# Editing an antibody Fv against UPF0248 protein AKJ54_00065

The target is the archaeal UPF0248 protein AKJ54_00065.

Target sequence: MGPKDVLDKLKWHPDYEIDKAKVKIVHRGKTKSQRTIRGENILELGSGFMKIRRGNKTVKIPYHRVLKIENSKGVIWRKES

Starting Fv, numbered sequentially along each chain: VH: QVQLQESGPGLVKPSETLSLTCTVSGFSSDISIFHWVRQAPGKGLEWLGVITTKGETAYNTPFTSRLTISVDTSKNQFSLKLSSVTAADTAVYYCAREDFRPFDHWGQGTLVTVSS VL: EIVLTQSPDFQSVTPKEKVTITCRASQSAGAFLHWYQQKPDQSPKLLIKHIDESASGIPSRFSGSGSGTDFTLTINSLEAEDAATYYCQQTKPWPLTFGQGTKLEIK

In silico complex, binder last:
Amino acid sequence: MGPKDVLDKLKWHPDYEIDKAKVKIVHRGKTKSQRTIRGENILELGSGFMKIRRGNKTVKIPYHRVLKIENSKGVIWRKES
Amino acid sequence: QVQLQESGPGLVKPSETLSLTCTVSGFSSDISIFHWVRQAPGKGLEWLGVITTKGETAYNTPFTSRLTISVDTSKNQFSLKLSSVTAADTAVYYCAREDFRPFDHWGQGTLVTVSS
Amino acid sequence: EIVLTQSPDFQSVTPKEKVTITCRASQSAGAFLHWYQQKPDQSPKLLIKHIDESASGIPSRFSGSGSGTDFTLTINSLEAEDAATYYCQQTKPWPLTFGQGTKLEIK
Repeated sequence: MGPKDVLDKLKWHPDYEIDKAKVKIVHRGKTKSQRTIRGENILELGSGFMKIRRGNKTVKIPYHRVLKIENSKGVIWRKES
Repeated sequence: QVQLQESGPGLVKPSETLSLTCTVSGFSSDISIFHWVRQAPGKGLEWLGVITTKGETAYNTPFTSRLTISVDTSKNQFSLKLSSVTAADTAVYYCAREDFRPFDHWGQGTLVTVSS
Repeated sequence: EIVLTQSPDFQSVTPKEKVTITCRASQSAGAFLHWYQQKPDQSPKLLIKHIDESASGIPSRFSGSGSGTDFTLTINSLEAEDAATYYCQQTKPWPLTFGQGTKLEIK
């Protein structure tokens, strides 16, 4: 049950519940910092990546970089450590 | 490539039920989301409702008492029934696929006239 | 419910001119504002998604801009084939809504 499956469940909702989600990712390459993507900035859920709006750009984030997904009810998915 | 085609009777009598089918070809096995939209002659676009391939639905508020949208995944079809029609329901009816928000594919539309 | 108001309702334009169509939302639509082109007797076709992203196969003369409640579709050098009605659509909350349309006619 990967993060795509959780996000797919959120995208179908009467009020687009995905907009209320927060998706924490690892920021690769530099110092392995963490970033939070607001669900309202998710533009596409592809098979291996999600596409997000970041300022005036779109960026593809592979699902394996996802650490945690939470919404108004709390944490709804977390990568095991 | 996804293609959608509306089909159904072009003429419906007042007070009867308008029934349309959208046949979908070329779609994947993932959850898909489809919409019905209509356009009265010379007027703008009006969203009617949505269905997923799992049968989950939502309807625009004016239509909640009259509209039923259903899906038959074995035939790659989804359907619209609008009961108790009047002349105000005369429109071109479109089915459309949502690509996570925008409607990226539309059927060609079918005119339904409500007249005695 | 978010009401989308387009301006103008109708515009008669000359080829090669720049055309600007606006869409104003009654409350914020975020990035979930899309534009469609509908030529006479045809179904709508997606032009611009998420404010400013061109859909596949759309000529570069079409562009979108805006934020929140104020959005613009621009056609930088109008061609005769662009005679159509243009609709904005918001997909932030249900019910999904469309603007009333802007009809462009070629002189």

All structures and outcomes here are model predictions, not experimental results.

## Trial 1

Changing light-chain glutamate 53 to isoleucine and tryptophan 94 to leucine is disfavored by the calculation. In CDR-L2, Ile53 cannot keep the glutamate's salt bridge to target Lys51. In CDR-L3, Trp94 rests against target Trp12, Pro14 and Tyr16, whereas the smaller leucine only grazes the last two. Either loss could matter, and the starting design remains the reference, the best design so far.

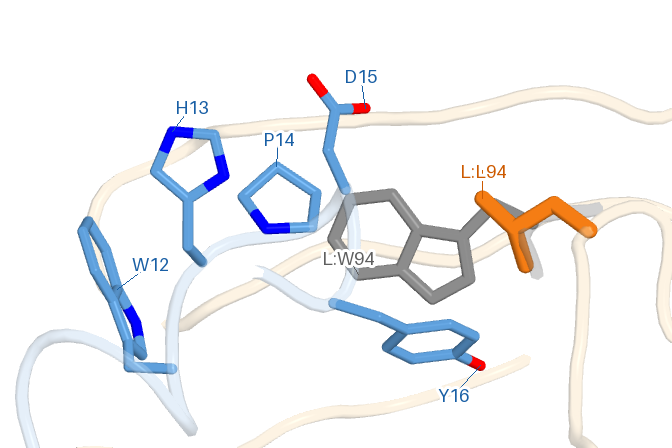
Light-chain tryptophan 94 to leucine, with the old side chain gray, the new one orange and target Trp12 through Tyr16 blue. Throughout, dashed lines are the polar contacts of just the one model drawn; some don't hold up in repeat predictions, and the text doesn't count them.

## Trial 2

Heavy-chain threonine 57 to glutamate, with light-chain lysine 92 to arginine, is predicted to be neutral. Both positions are peripheral: Glu57 gives up a faint contact with target Trp12, and Arg92 keeps its positive charge while merely brushing target Tyr16, Asp19 and Glu40. Neither edit is kept.

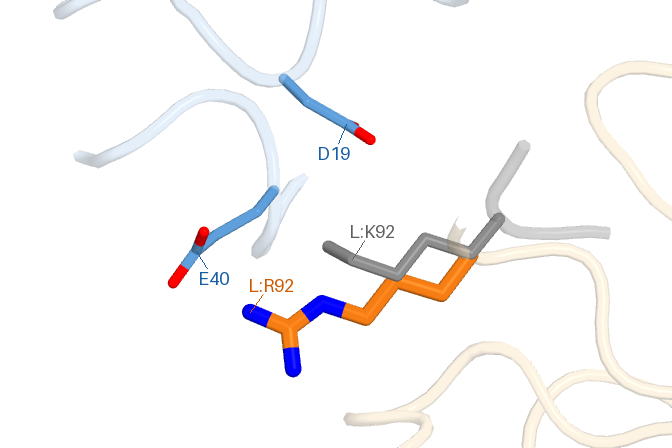
Light-chain lysine 92 to arginine, near target Asp19 and Glu40.

## Trial 3

Heavy-chain isoleucine 33 to leucine and arginine 101 to glycine are together computed to be strongly unfavorable. In the reference, Ile33 of CDR-H1 touches target Trp12, while Arg101 of CDR-H3 lies against target Tyr16 and pairs with Asp19. The variant cannot be placed reliably. Glycine removes a charged side chain and loosens the loop, a plausible cause, though leucine's different branching may contribute.

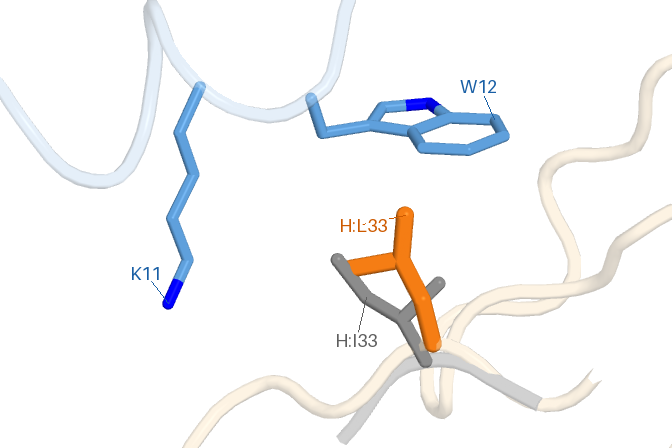
Heavy-chain isoleucine 33 to leucine, overlaid on the reference complex beside target Lys11 and Trp12.

## Trial 4

Light-chain histidine 50 to isoleucine, combined with light-chain threonine 91 to phenylalanine, is predicted to be highly deleterious. His50 contacts target Leu43 and shares a backbone hydrogen bond with Arg53, while Thr91 skims target Tyr16. No trustworthy complex emerges for the variant, so poor fit of the isoleucine or crowding by the new ring is only conjecture.

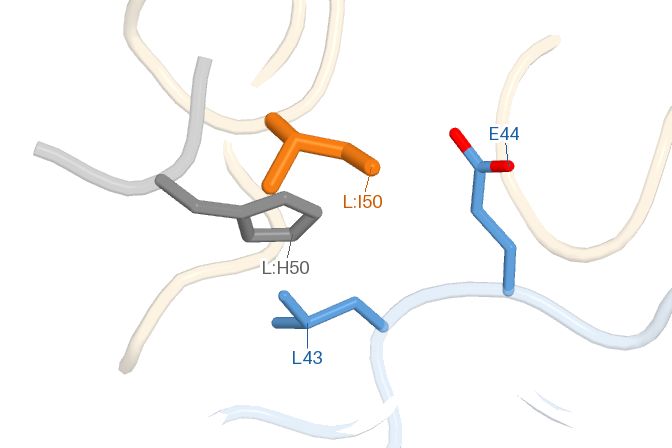
Light-chain histidine 50 to isoleucine, beside target Leu43 and Glu44.

## Trial 5

Pairing heavy-chain alanine 58 to arginine with light-chain alanine 31 to isoleucine is heavily disfavored. The alanines just reach target Trp12 and Arg53, respectively. Both edits add bulk, but the variant's placement is too uncertain to show whether either obstructs the interface. The reference stands.

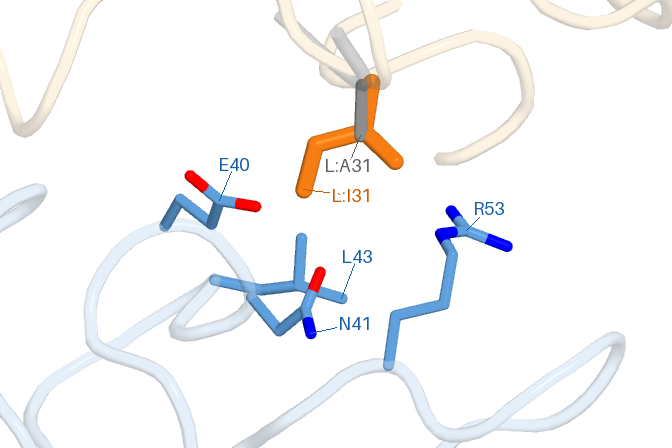
Light-chain alanine 31 to isoleucine, with target Glu40, Asn41, Leu43 and Arg53.

## Trial 6

Light-chain proline 93 to glutamine and tryptophan 94 to leucine are jointly predicted to be beneficial, and both enter the reference. Gln93 lightly touches target Tyr16, where proline had no lasting contact. Leu94 settles against that same ring, giving up the tryptophan's contacts with target Trp12 and Pro14. Removing proline may let CDR-L3 seat the leucine better than in trial 1, but this variant also retains light-chain Glu53, so the cause is not isolated.

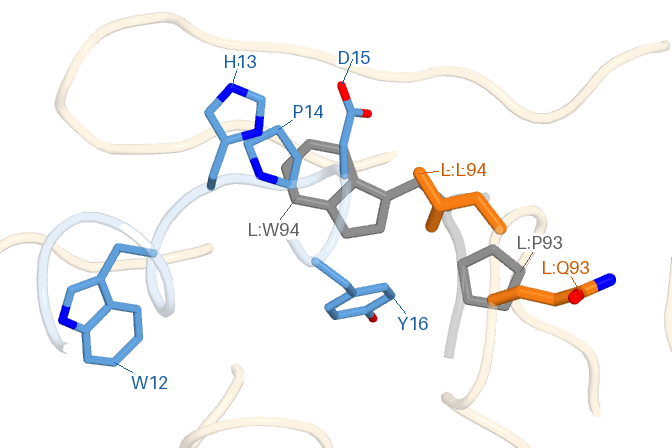
Light-chain proline 93 to glutamine and tryptophan 94 to leucine, along target Trp12 through Tyr16.

## Trial 7

Heavy-chain threonine 52 to asparagine, with heavy-chain alanine 58 to arginine, is favored by the calculation, giving a new reference. Both CDR-H2 positions previously made little or no contact. Now the Asn52 amide hydrogen-bonds to the backbone of target Trp12, and Arg58 stretches across target Pro14 and Asp15, forming a salt bridge with the latter. Since Arg58 is acceptable here, suspicion for trial 5 shifts toward light-chain Ile31.

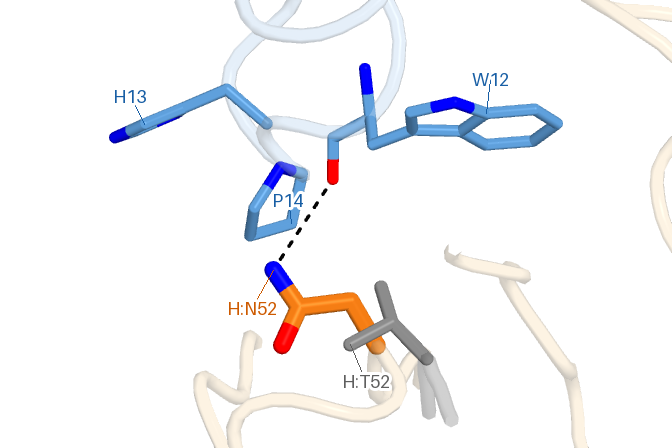
Heavy-chain threonine 52 to asparagine, beside target Trp12, His13 and Pro14.

## Trial 8

Changing heavy-chain arginine 58 to histidine and phenylalanine 100 to tyrosine is computed to be unfavorable. The shorter, mostly uncharged histidine offers target Asp15 a hydrogen bond in place of the salt bridge. Tyr100 stays against target Lys11, Ile18 and Leu43 and hydrogen-bonds to the Ile42 backbone, but loses Glu44. Contacts appear elsewhere too, yet apparently do not repay the lost charge pair or the cost of burying a hydroxyl.

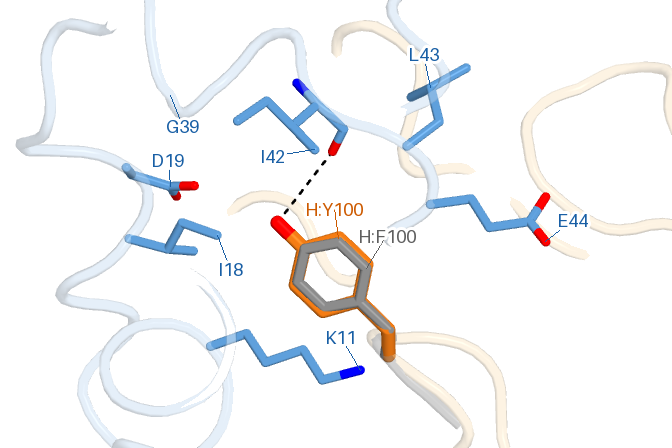
Heavy-chain phenylalanine 100 to tyrosine, among target residues including Lys11, Ile18, Ile42 and Leu43.

## Trial 9

Heavy-chain phenylalanine 100 to serine and arginine 101 to leucine are predicted to be severely deleterious together. The model finds no dependable arrangement for this complex. Serine is probably too small and polar for the patch around target Ile18, Ile42 and Leu43, and leucine cannot pair with target Asp19.

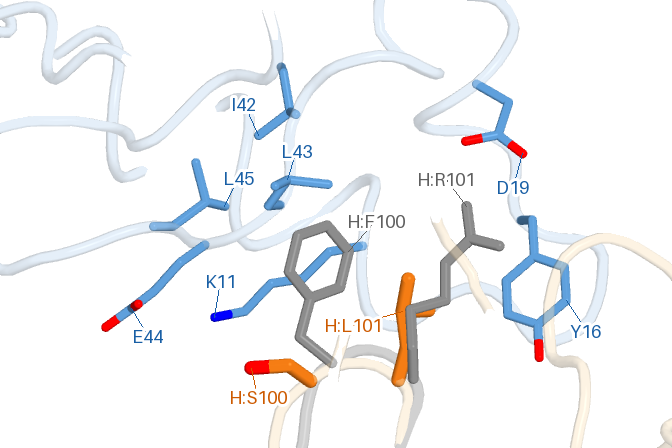
Heavy-chain phenylalanine 100 to serine and arginine 101 to leucine, overlaid on the reference complex near target Lys11, Tyr16, Asp19 and Leu43.

## Trial 10

Heavy-chain phenylalanine 100 to leucine, with light-chain alanine 31 to isoleucine, is strongly disfavored, leaving the reference unchanged. Leu100 reaches the same target residues as phenylalanine. In CDR-L1, however, the close fit of Ala31 against target Arg53 gives way to glancing contacts. Light-chain Lys92 also loses a salt bridge to target Glu40, although heavy-chain Asp99 gains one to target Lys11. As in trial 5, isoleucine may be too bulky at position 31.

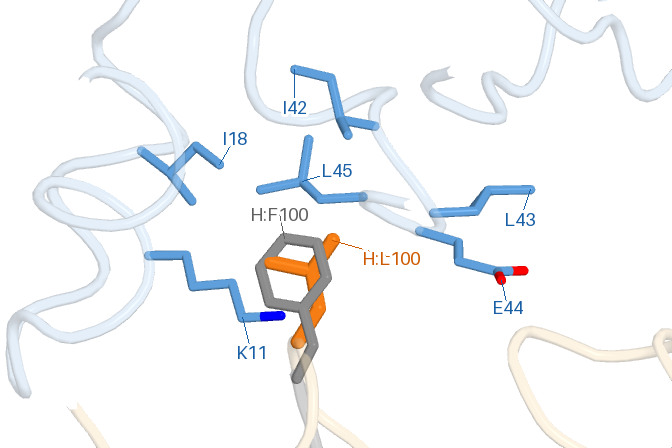
Heavy-chain phenylalanine 100 to leucine, with target Lys11, Ile18 and Ile42 through Leu45.

## Trial 11

Heavy-chain glutamate 98 to arginine and phenylalanine 100 to leucine are computed to be favorable as a pair, and both are carried forward. Glu98 scarcely reaches target Tyr16, whereas Arg98 lies against it and hydrogen-bonds to the backbone of target Lys11 and His13. Arginine's long side chain ends in hydrogen-bond donors well suited to backbone carbonyls. Leu100 still covers the hydrophobic patch.

The salt bridge from heavy-chain Asp99 appears and that from light-chain Lys92 disappears, just as in trial 10, so this exchange cannot explain the opposite outcomes.

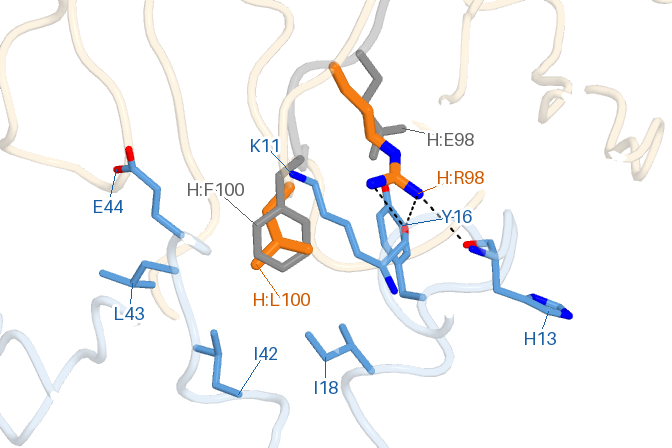
Heavy-chain glutamate 98 to arginine and phenylalanine 100 to leucine, near target Lys11, His13, Tyr16, Ile18 and Leu43.

## Trial 12

Combining heavy-chain arginine 98 to glutamine with light-chain glutamate 53 to isoleucine is predicted to be highly deleterious. The shorter Gln98 loses the hydrogen bonds to the target backbone, and heavy-chain Asp99 parts from target Lys11. Ile53 removes a likely repulsion with target Glu44 but again sacrifices the salt bridge to Lys51. Both edits are discarded.

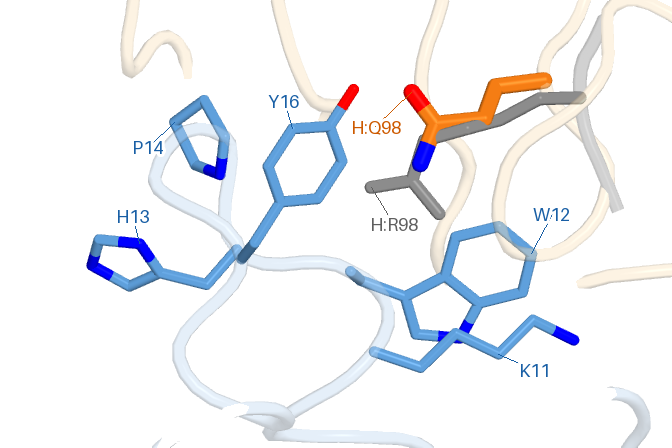
Heavy-chain arginine 98 to glutamine, beside target Lys11 through Pro14 and Tyr16.

## Trial 13

Heavy-chain isoleucine 31 to asparagine, with heavy-chain phenylalanine 34 to isoleucine, is favored by the calculation and becomes the reference. Local contacts do not explain why: Asn31 stays against target Trp12 but loses a backbone hydrogen bond, and neither residue at position 34 steadily touches the target. The effect may be indirect, since heavy-chain Arg98 and Arg101 both gain hydrogen bonds with target Tyr16. Meanwhile, heavy-chain Val50 takes over contact with target Pro14 from heavy-chain Ile33 and Arg58.

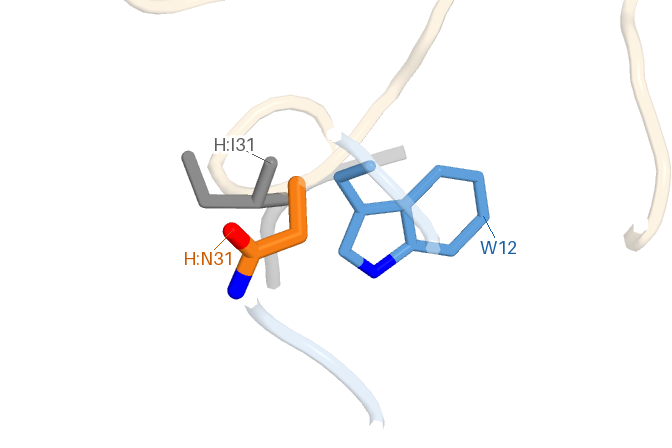
Heavy-chain isoleucine 31 to asparagine, next to target Trp12.

## Trial 14

Changing heavy-chain isoleucine 33 to valine and arginine 98 to glutamine is computed to be very unfavorable. Val33 preserves the contact with target Trp12, but Gln98 forfeits the hydrogen bonds to target Lys11, His13 and Tyr16. Heavy-chain Arg101 also loses its bonds to target Tyr16, Gly39 and Ile42. Together with trial 12, this suggests that Arg98 helps position CDR-H3, although neither trial changes it alone.

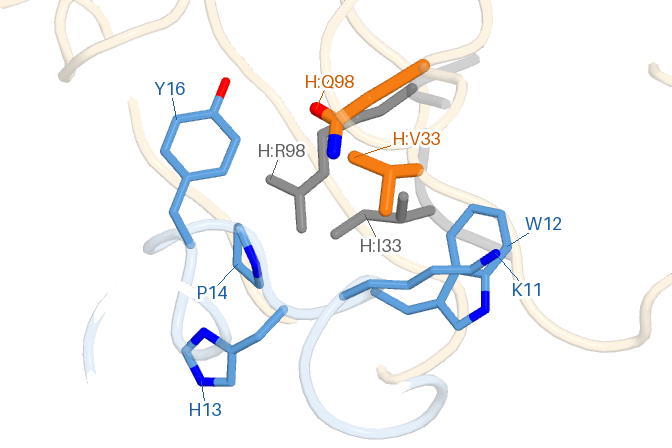
Heavy-chain isoleucine 33 to valine and arginine 98 to glutamine, with target Lys11 through Pro14 and Tyr16.

## Trial 15

Heavy-chain arginine 101 to valine, with light-chain aspartate 52 to tryptophan, is strongly disfavored. Arg101 ties together target Tyr16, Asp19 and the backbone of Gly39 and Ile42, while the short, nonpolar valine holds none of them. Trp52 leans on target Arg53 but cannot reproduce the aspartate's salt bridge. Each edit removes a charge pair, so both may contribute.

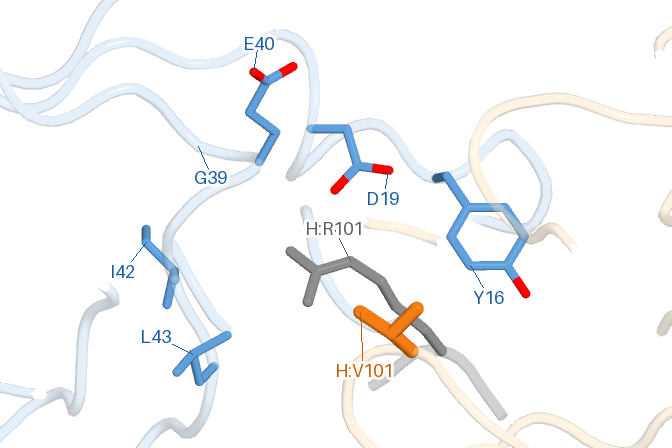
Heavy-chain arginine 101 to valine, near target Tyr16, Asp19, Gly39 and Ile42.

## The final design

The best design is the reference from trial 13, which the calculation greatly favors over the start. It carries light-chain Gln93 and Leu94 and heavy-chain Asn31, Ile34, Asn52, Arg58, Arg98 and Leu100.

Final Fv: VH: QVQLQESGPGLVKPSETLSLTCTVSGFSSDNSIIHWVRQAPGKGLEWLGVINTKGETRYNTPFTSRLTISVDTSKNQFSLKLSSVTAADTAVYYCARRDLRPFDHWGQGTLVTVSS VL: EIVLTQSPDFQSVTPKEKVTITCRASQSAGAFLHWYQQKPDQSPKLLIKHIDESASGIPSRFSGSGSGTDFTLTINSLEAEDAATYYCQQTKQLPLTFGQGTKLEIK

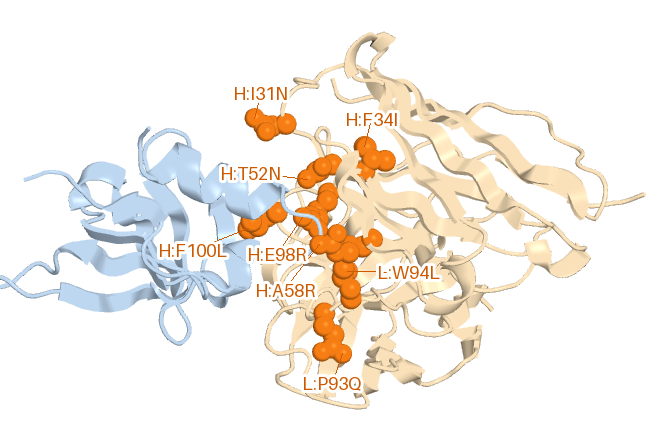
The whole final complex, with the target pale blue, the binder pale orange and side chains that differ from the start as orange spheres.

## What this target wants from a binder

The predictions favor an interface centered on heavy-chain CDR-H3. Arginines at 98 and 101 reach the target backbone and Tyr16, with Arg101 also pairing with target Asp19. Between them, Asp99 meets target Lys11, and a hydrophobic residue at 100 covers target Ile18 and Leu43.

Along target Trp12 through Asp15, the favored heavy-chain residues are nonpolar at 33 and 50, a hydrogen-bonding amide at 52 and arginine at 58. Light-chain His50 rests on target Leu43, while acidic residues at light-chain 52 and 53 complement target Arg53 and Lys51.

The calculation disfavors variants that trade these charge pairs for hydrophobic side chains, shorten either CDR-H3 arginine or put isoleucine in place of the small light-chain Ala31. Because all edits come in pairs, these preferences for individual positions remain inferences.